# Designing a minibinder for a cyanobacterial DUF5340 protein

The binder covers one face of a helix in a DUF5340 domain-containing protein from Cyanophyceae, together with a nearby stretch at the target's C-terminus. The helix presents greasy side chains bordered by charged ones, while the tail mixes aromatic, polar and proline residues.

Target sequence: MEPTPLPSHIHYELLLQLLERKTASAVGHQPLLQDQVQELIVTLRKALAQQKQLEESLQRANQSIDYCWSLNYPRP

Starting binder, a helical miniprotein of 73 residues: SSPGMRTLMDLVEIMGEPKNMRKIVKQYPTEKELRAFGSDFFEALRVGLGASKKEVEAATDAFMKKVRAFLNQ

Predicted complex (target, then binder):
């Protein structure tokens, strides 16, 4: 059975670090924009948690996970 | 350079930090895998950022410079 491709946890971590360290700083003291950036951070953390739940379900089903996929090639 | 390119380069700088680089090279231990990791990550973001394919290639090259610098420590 072919492994299930999923984003690496590193992908989520890098995007969260971008949002927390660059995006939040760039919007500066603008409360409504800061709230929107925070909402995006929370949403991304929830998506990672949902992926971890999916990973647990795949493991219970004896299905492996592939974090080394490629969207474009040539990894096929 | 475009605003999308600026975001790509911010990501390159974040990816190049030692704590992140250690995690990246542990999961993708060959240069071929590391280059694919970078290029696939940047390409997944390209359209949303309004960046060109050339800008993705440049960001990937910049990421590989950080990889090589890290591996030479």

Nothing here has been tested at the bench, so every structure and every change in binding is a computed prediction. Each round mutates the running best and is judged against it.

## Round 1: Q27E

The binder's Q27, in helix 2, hydrogen-bonds to target S8 and rests against target I10. For Q27E, the model expects binding to fall. It finds no reliable placement for the mutant. Glutamate has a similar shape but cannot donate a side-chain hydrogen bond, and its charge may sit poorly beside isoleucine. The starting design remains the running best.

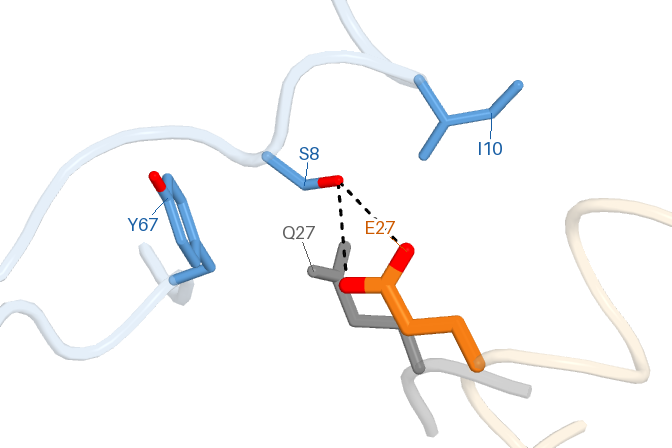
Q27E near target S8, I10 and Y67, with the old side chain in gray, the new one in orange and target residues in blue. Throughout, dashed lines are the polar contacts of just the one model drawn; only those that persist from model to model count as bonds in the text.

## Round 2: A44N and V47A

In binder helix 3, A44 grazes target L71, and V47 has no lasting partner. Should A44N and V47A be adopted, the target is predicted to be held far more weakly. The bound arrangement becomes uncertain, and both are dropped. Asparagine may crowd the tail, or losing valine may loosen the binder's fold.

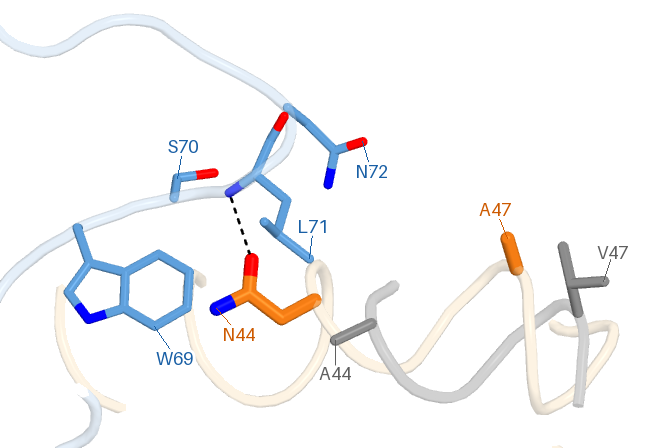
A44N and V47A beside target W69, S70, L71 and N72.

## Round 3: E17A and K19L

Binder E17, in a loop, forms a salt bridge with target R21, while K19 in helix 2 brings a like charge near that arginine. With E17A and K19L, the modelled complex forms less readily. Neither new side chain keeps hold of the target. Losing the salt bridge plausibly costs more than removing the repulsion gains, and the pair is set aside.

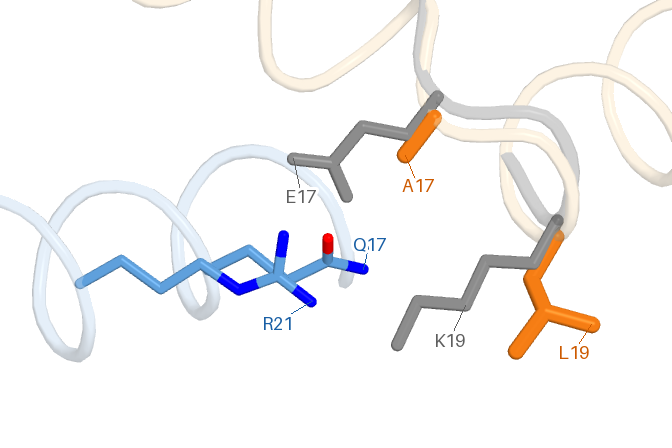
E17A and K19L with target Q17 and R21.

## Round 4: I24F and E33M

Binder I24, in helix 2, lies against target I10, whereas E33 in helix 3 makes no consistent contact. Where I24F and E33M are made, predicted affinity drops sharply. No dependable pose emerges, and neither is kept. A phenyl ring may be too bulky beside I10, though the methionine could also contribute.

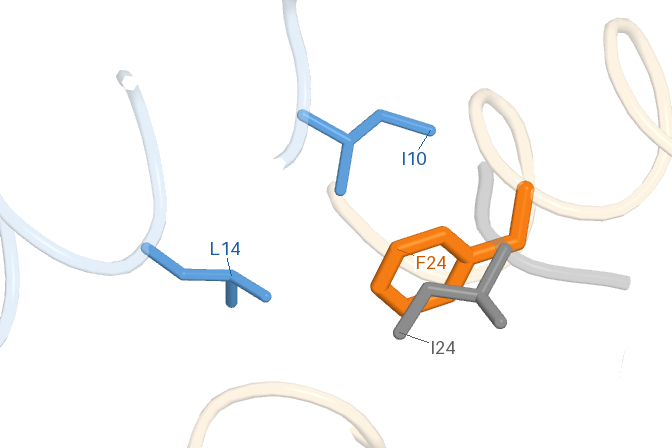
I24F next to target I10 and L14.

## Round 5: E43L

E43, in binder helix 3, has no regular partner on the target at this stage. If the binder is edited by E43L, it is expected to bind less strongly. The model cannot dock it with confidence, so glutamate stays. The contacts offer no explanation, although this spot may prefer a polar group.

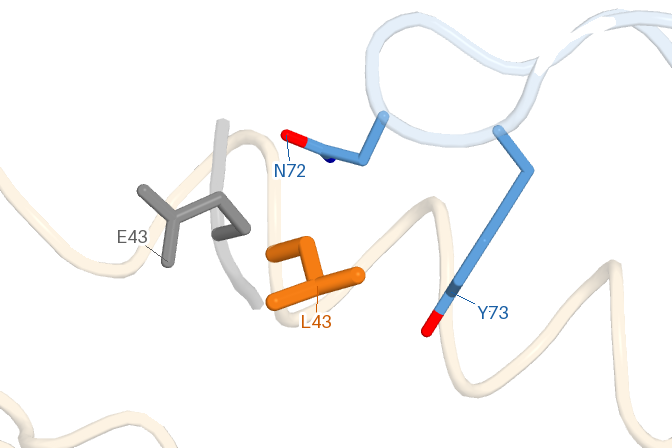
E43L near target N72 and Y73.

## Round 6: K19L and A36Y

Binder K19 sits close to the like-charged target R21, and A36 in helix 3 only brushes target R75. Together, K19L and A36Y appear beneficial to predicted binding, and this becomes the running best.

L19 stays clear of the target, but Y36 spreads across target C68, Y73, P74, R75 and P76. Binder K32 now reaches target P76, S39 meets Y73, and F37 meets L14. In exchange, binder D10 loses its salt bridge to target K22, and binder Q27 and Y28 lose hydrogen bonds to target S8 and the Y67 backbone. A broad ring suits the tail's aromatic and proline surfaces, which probably helps, but relief of charge repulsion may share the credit.

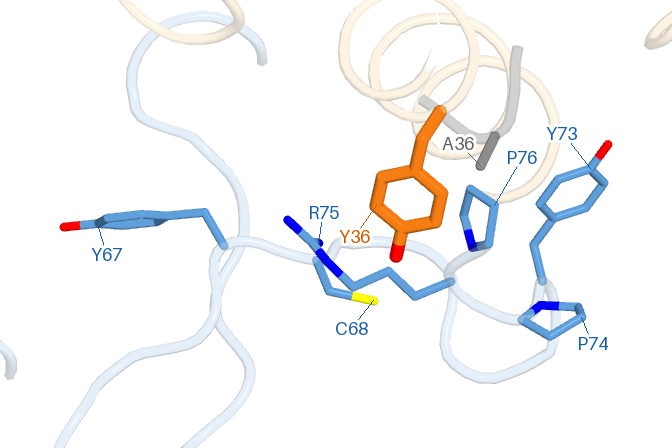
A36Y with target Y67, C68 and Y73 through P76.

## Round 7: I24Q

Binder I24 still leans on target I10. For I24Q, the model expects binding to fall steeply. The mutant has no trustworthy pose and is discarded. An amide is a poor partner for isoleucine, so this result, alongside round 4, suggests that the position wants a compact hydrophobic side chain.

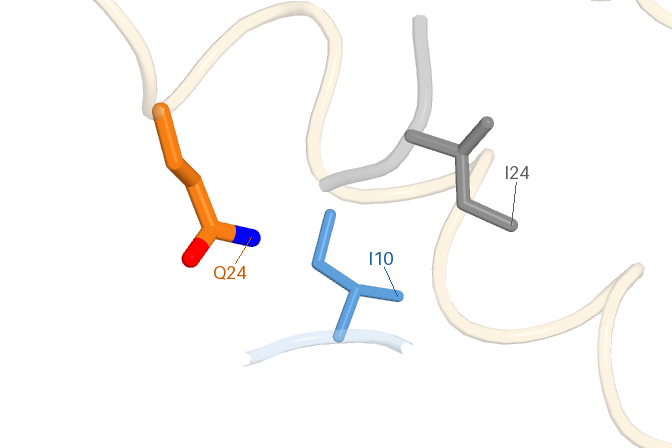
I24Q beside target I10, with the variant overlaid on the earlier design's pose.

## Round 8: I14F and F41S

Binder I14, in helix 1, touches target Q17 and L18. Binder F41, in helix 3, nestles among target H11, L14, L15 and W69. Should I14F and F41S be adopted, the predicted hold on the target weakens greatly. The model settles on no convincing complex, and both are rejected. Serine would leave a hydrophobic hollow unfilled, while phenylalanine at 14 may crowd the target helix.

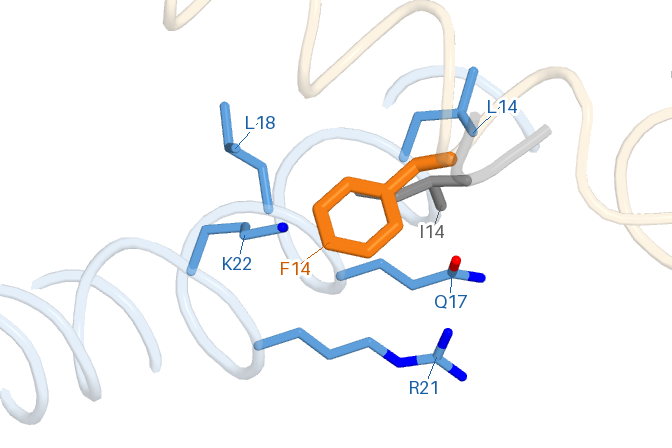
I14F facing target L14, Q17, L18, R21 and K22.

## Round 9: Y28W and E31L

The binder's loop residue Y28 now just skims target S8 and Y67, and E31 in helix 3 has no steady partner. Upon mutation to W28 and L31, the complex is predicted to form less readily.

W28 contacts target S8, I10, H11 and C68, and binder Q27 regains its bond to S8, while L31 remains uninvolved. However, binder K32 and Y36 both lose target P76, and Y36 also loses R75. Gains near the tryptophan seem to come at the tail's expense, and the running best stands.

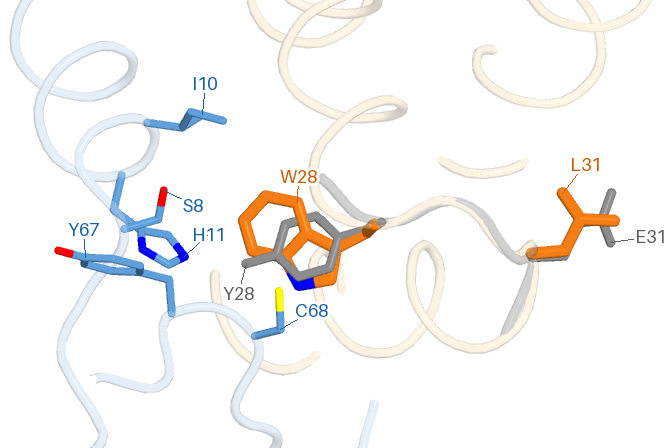
Y28W with target S8, I10, H11, Y67 and C68, the old binder overlaid on the new pose.

## Round 10: Y28W and A44G

Binder Y28 lightly touches target S8 and Y67, while A44 now rests on target W69 and S70. Where Y28W and A44G are made, computed affinity plunges. The binder's placement is unresolved, and the pair is dropped. Tryptophan features in both this loss and the previous one, so it is a suspect, but glycine's share is unknown.

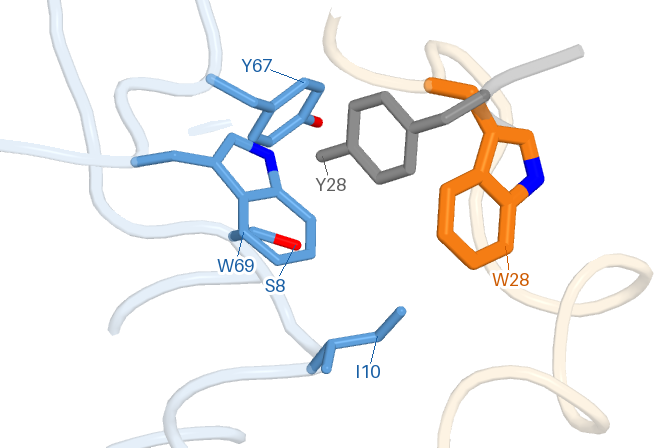
Y28W among target S8, I10, Y67 and W69.

## Round 11: E43D and A44G

Binder E43 now lies along target S70 and Y73, next to A44 on target W69 and S70. If the binder is edited by E43D and A44G, it is expected to bind much more strongly. Both enter the running best.

D43 hydrogen-bonds to target N72 and stays against Y73, while G44 only grazes the tail. Binder L45 gains target W69 and Q27 recovers its bond to S8, though binder D40 loses target C68. Smaller side chains may let the tail settle closer. Because A44G also appears in round 10, its value may depend on the accompanying mutation, and neither change can be credited alone.

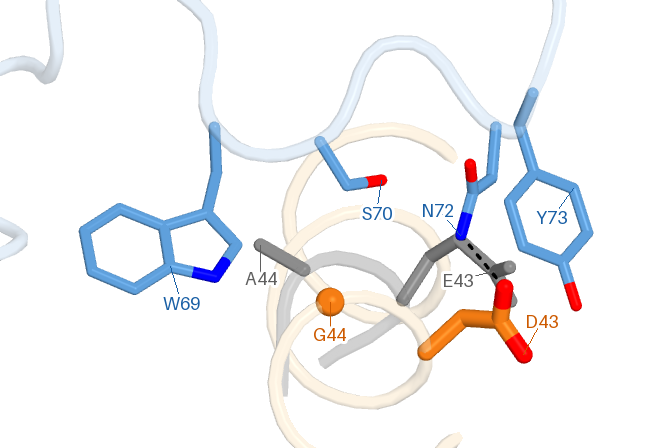
E43D and A44G with target W69, S70, N72 and Y73.

## Round 12: K23N and Y36T

Binder K23, in helix 2, lies against target I10 and forms a salt bridge with target E13. Binder Y36 covers target Y73 through P76. The combination of K23N and Y36T appears highly detrimental to modelled binding.

N23 hardly reaches its former partners, and T36 retains only Y73. Binder K32, F37 and S39 also lose contacts. The shorter side chains probably weaken the helix and tail sites at once, and neither is carried forward.

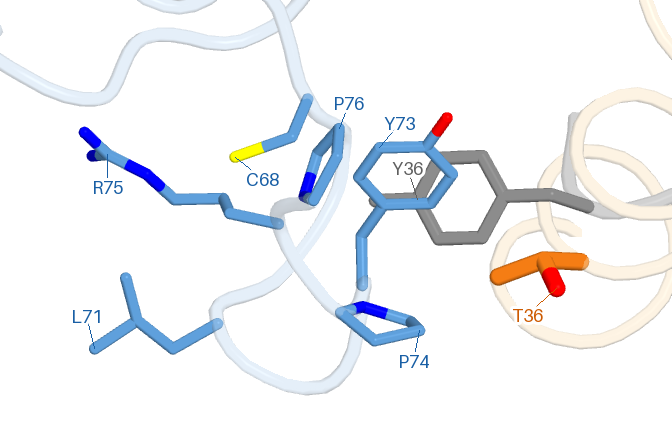
Y36T with target C68, L71 and Y73 through P76.

## Round 13: E17I and F41W

Binder E17 pairs with target R21, and F41 sits among target H11, L14, L15 and W69. For E17I with F41W, the model expects binding to fall a long way.

I17 cannot form the salt bridge, and W41 keeps the helix contacts but loses W69. Binder Q27, Y36 and F37 lose target I10, R75 and L14, respectively. Both the missing charge and an oversized ring could be responsible, and the running best is unchanged.

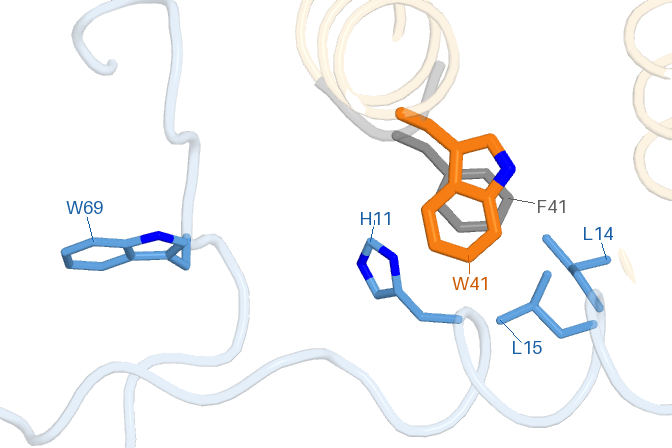
F41W among target H11, L14, L15 and W69.

## Round 14: V67A

Binder V67 lies in helix 4, away from the target. Should V67A be adopted, the target is predicted to be held more tightly, so the mutation joins the running best. A67 makes no contact either, but binder Y28 regains its hydrogen bond to the backbone of target Y67. The effect is presumably indirect, perhaps a shift in how the binder's helices fit together.

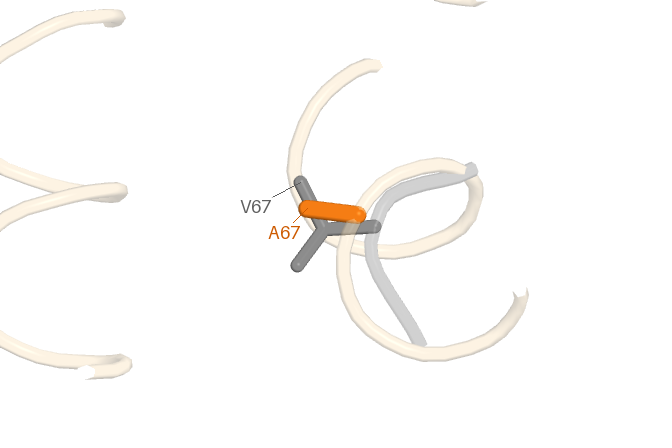
V67A, with no target residue near enough to be drawn.

## Round 15: D10F and F41L

Binder D10, in helix 1, touches target K22, while F41 contacts target H11, L14, L15 and W69. With D10F and F41L, the modelled complex forms far less readily.

F10 reaches target L18 as well as K22, but L41 keeps only H11, and binder K23 loses target I10. Leucine probably cannot span the space that the ring fills. The pair is not kept.

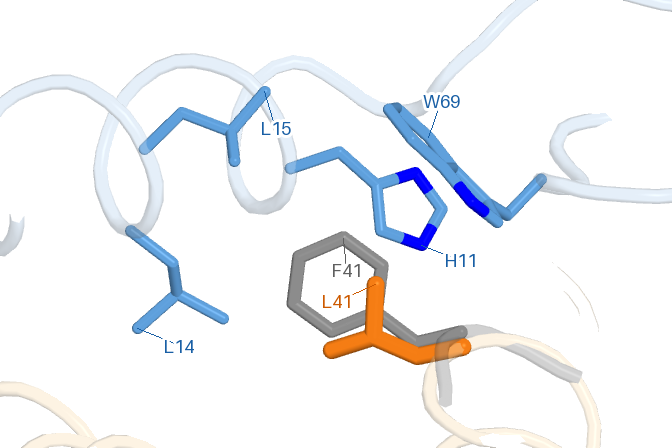
F41L with target H11, L14, L15 and W69.

## Round 16: D10Y and F41M

Again, binder D10 rests by target K22, and F41 links the target's helix to its W69. Where D10Y and F41M are made, predicted affinity falls heavily.

Y10 touches target L18 and K22, while M41 retains H11 and L14 but loses L15 and W69. Flexible methionine seems a poor substitute for a flat ring, and this variant is also dropped.

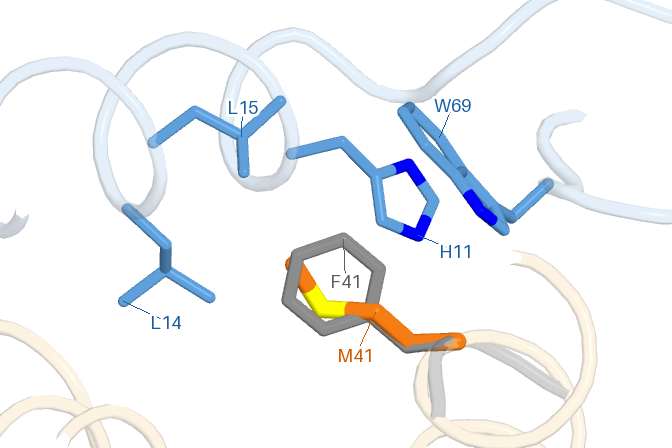
F41M with target H11, L14, L15 and W69.

## Round 17: D10M and F41L

Binder D10 still borders target K22, and F41 still meets target H11, L14, L15 and W69. If the binder is edited by D10M and F41L, it is expected to bind far less strongly, so neither is retained.

M10 stays on K22, but L41 merely brushes L14. Binder L11 loses target L18, and Y36 loses Y73 and R75. Replacing F41 is the likely common cause in these rounds, although each also removes an acid near target K22.

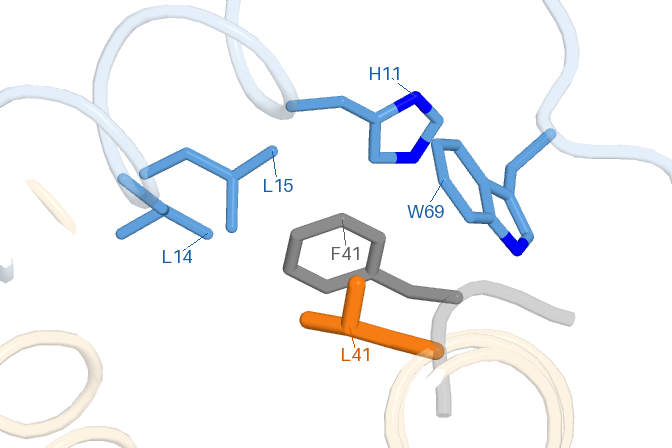
F41L beside target H11, L14, L15 and W69.

## The overall best design

The best design carries K19L, A36Y, E43D, A44G and V67A. It is predicted to bind far better than the starting binder, with a confidently modelled interface.

Final sequence: SSPGMRTLMDLVEIMGEPLNMRKIVKQYPTEKELRYFGSDFFDGLRVGLGASKKEVEAATDAFMKKARAFLNQ

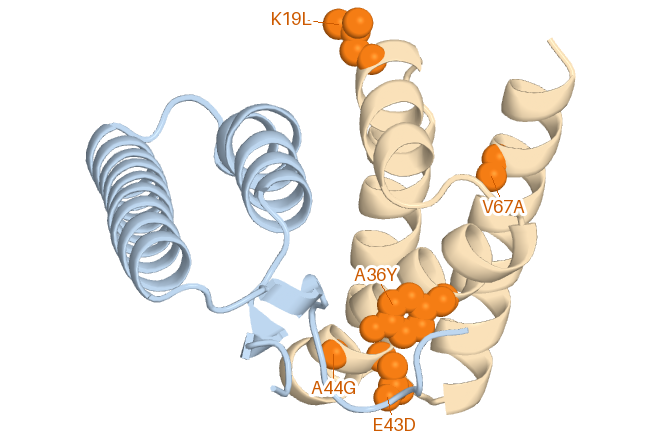
The whole final complex, with the target in pale blue, the binder in pale orange and side chains that differ from the start as orange spheres.

## What this target wants

Along the target helix, the predictions favor a fitted hydrophobic surface: binder I24 on target I10, binder L11, I14 and M15 over target L14 and L18, and binder F37 and F41 around target H11. Phenylalanine at 41 also reaches target L15 and W69. Every variant replacing it fares much worse, though always with a second mutation.

At the edges, they favor matched polar partners: binder E17 with target R21, K23 with target E13, N20 with target Q17, and neutral Q27 with target S8. An uncharged residue at binder position 19 avoids facing R21 with a like charge.

On the tail, they favor a broad aromatic at binder position 36, D40 bonding to target S70 and the W69 backbone, and D43 bonding to target N72, paired with glycine at 44. Away from the interface, alanine is preferred to valine at binder position 67.

The predictions argue against glutamine at binder position 24, glutamate at 27 and leucine at 43. Less directly, they discourage tryptophan at 28, shrinking Y36, giving up the salt bridges of E17 and K23, or replacing F41.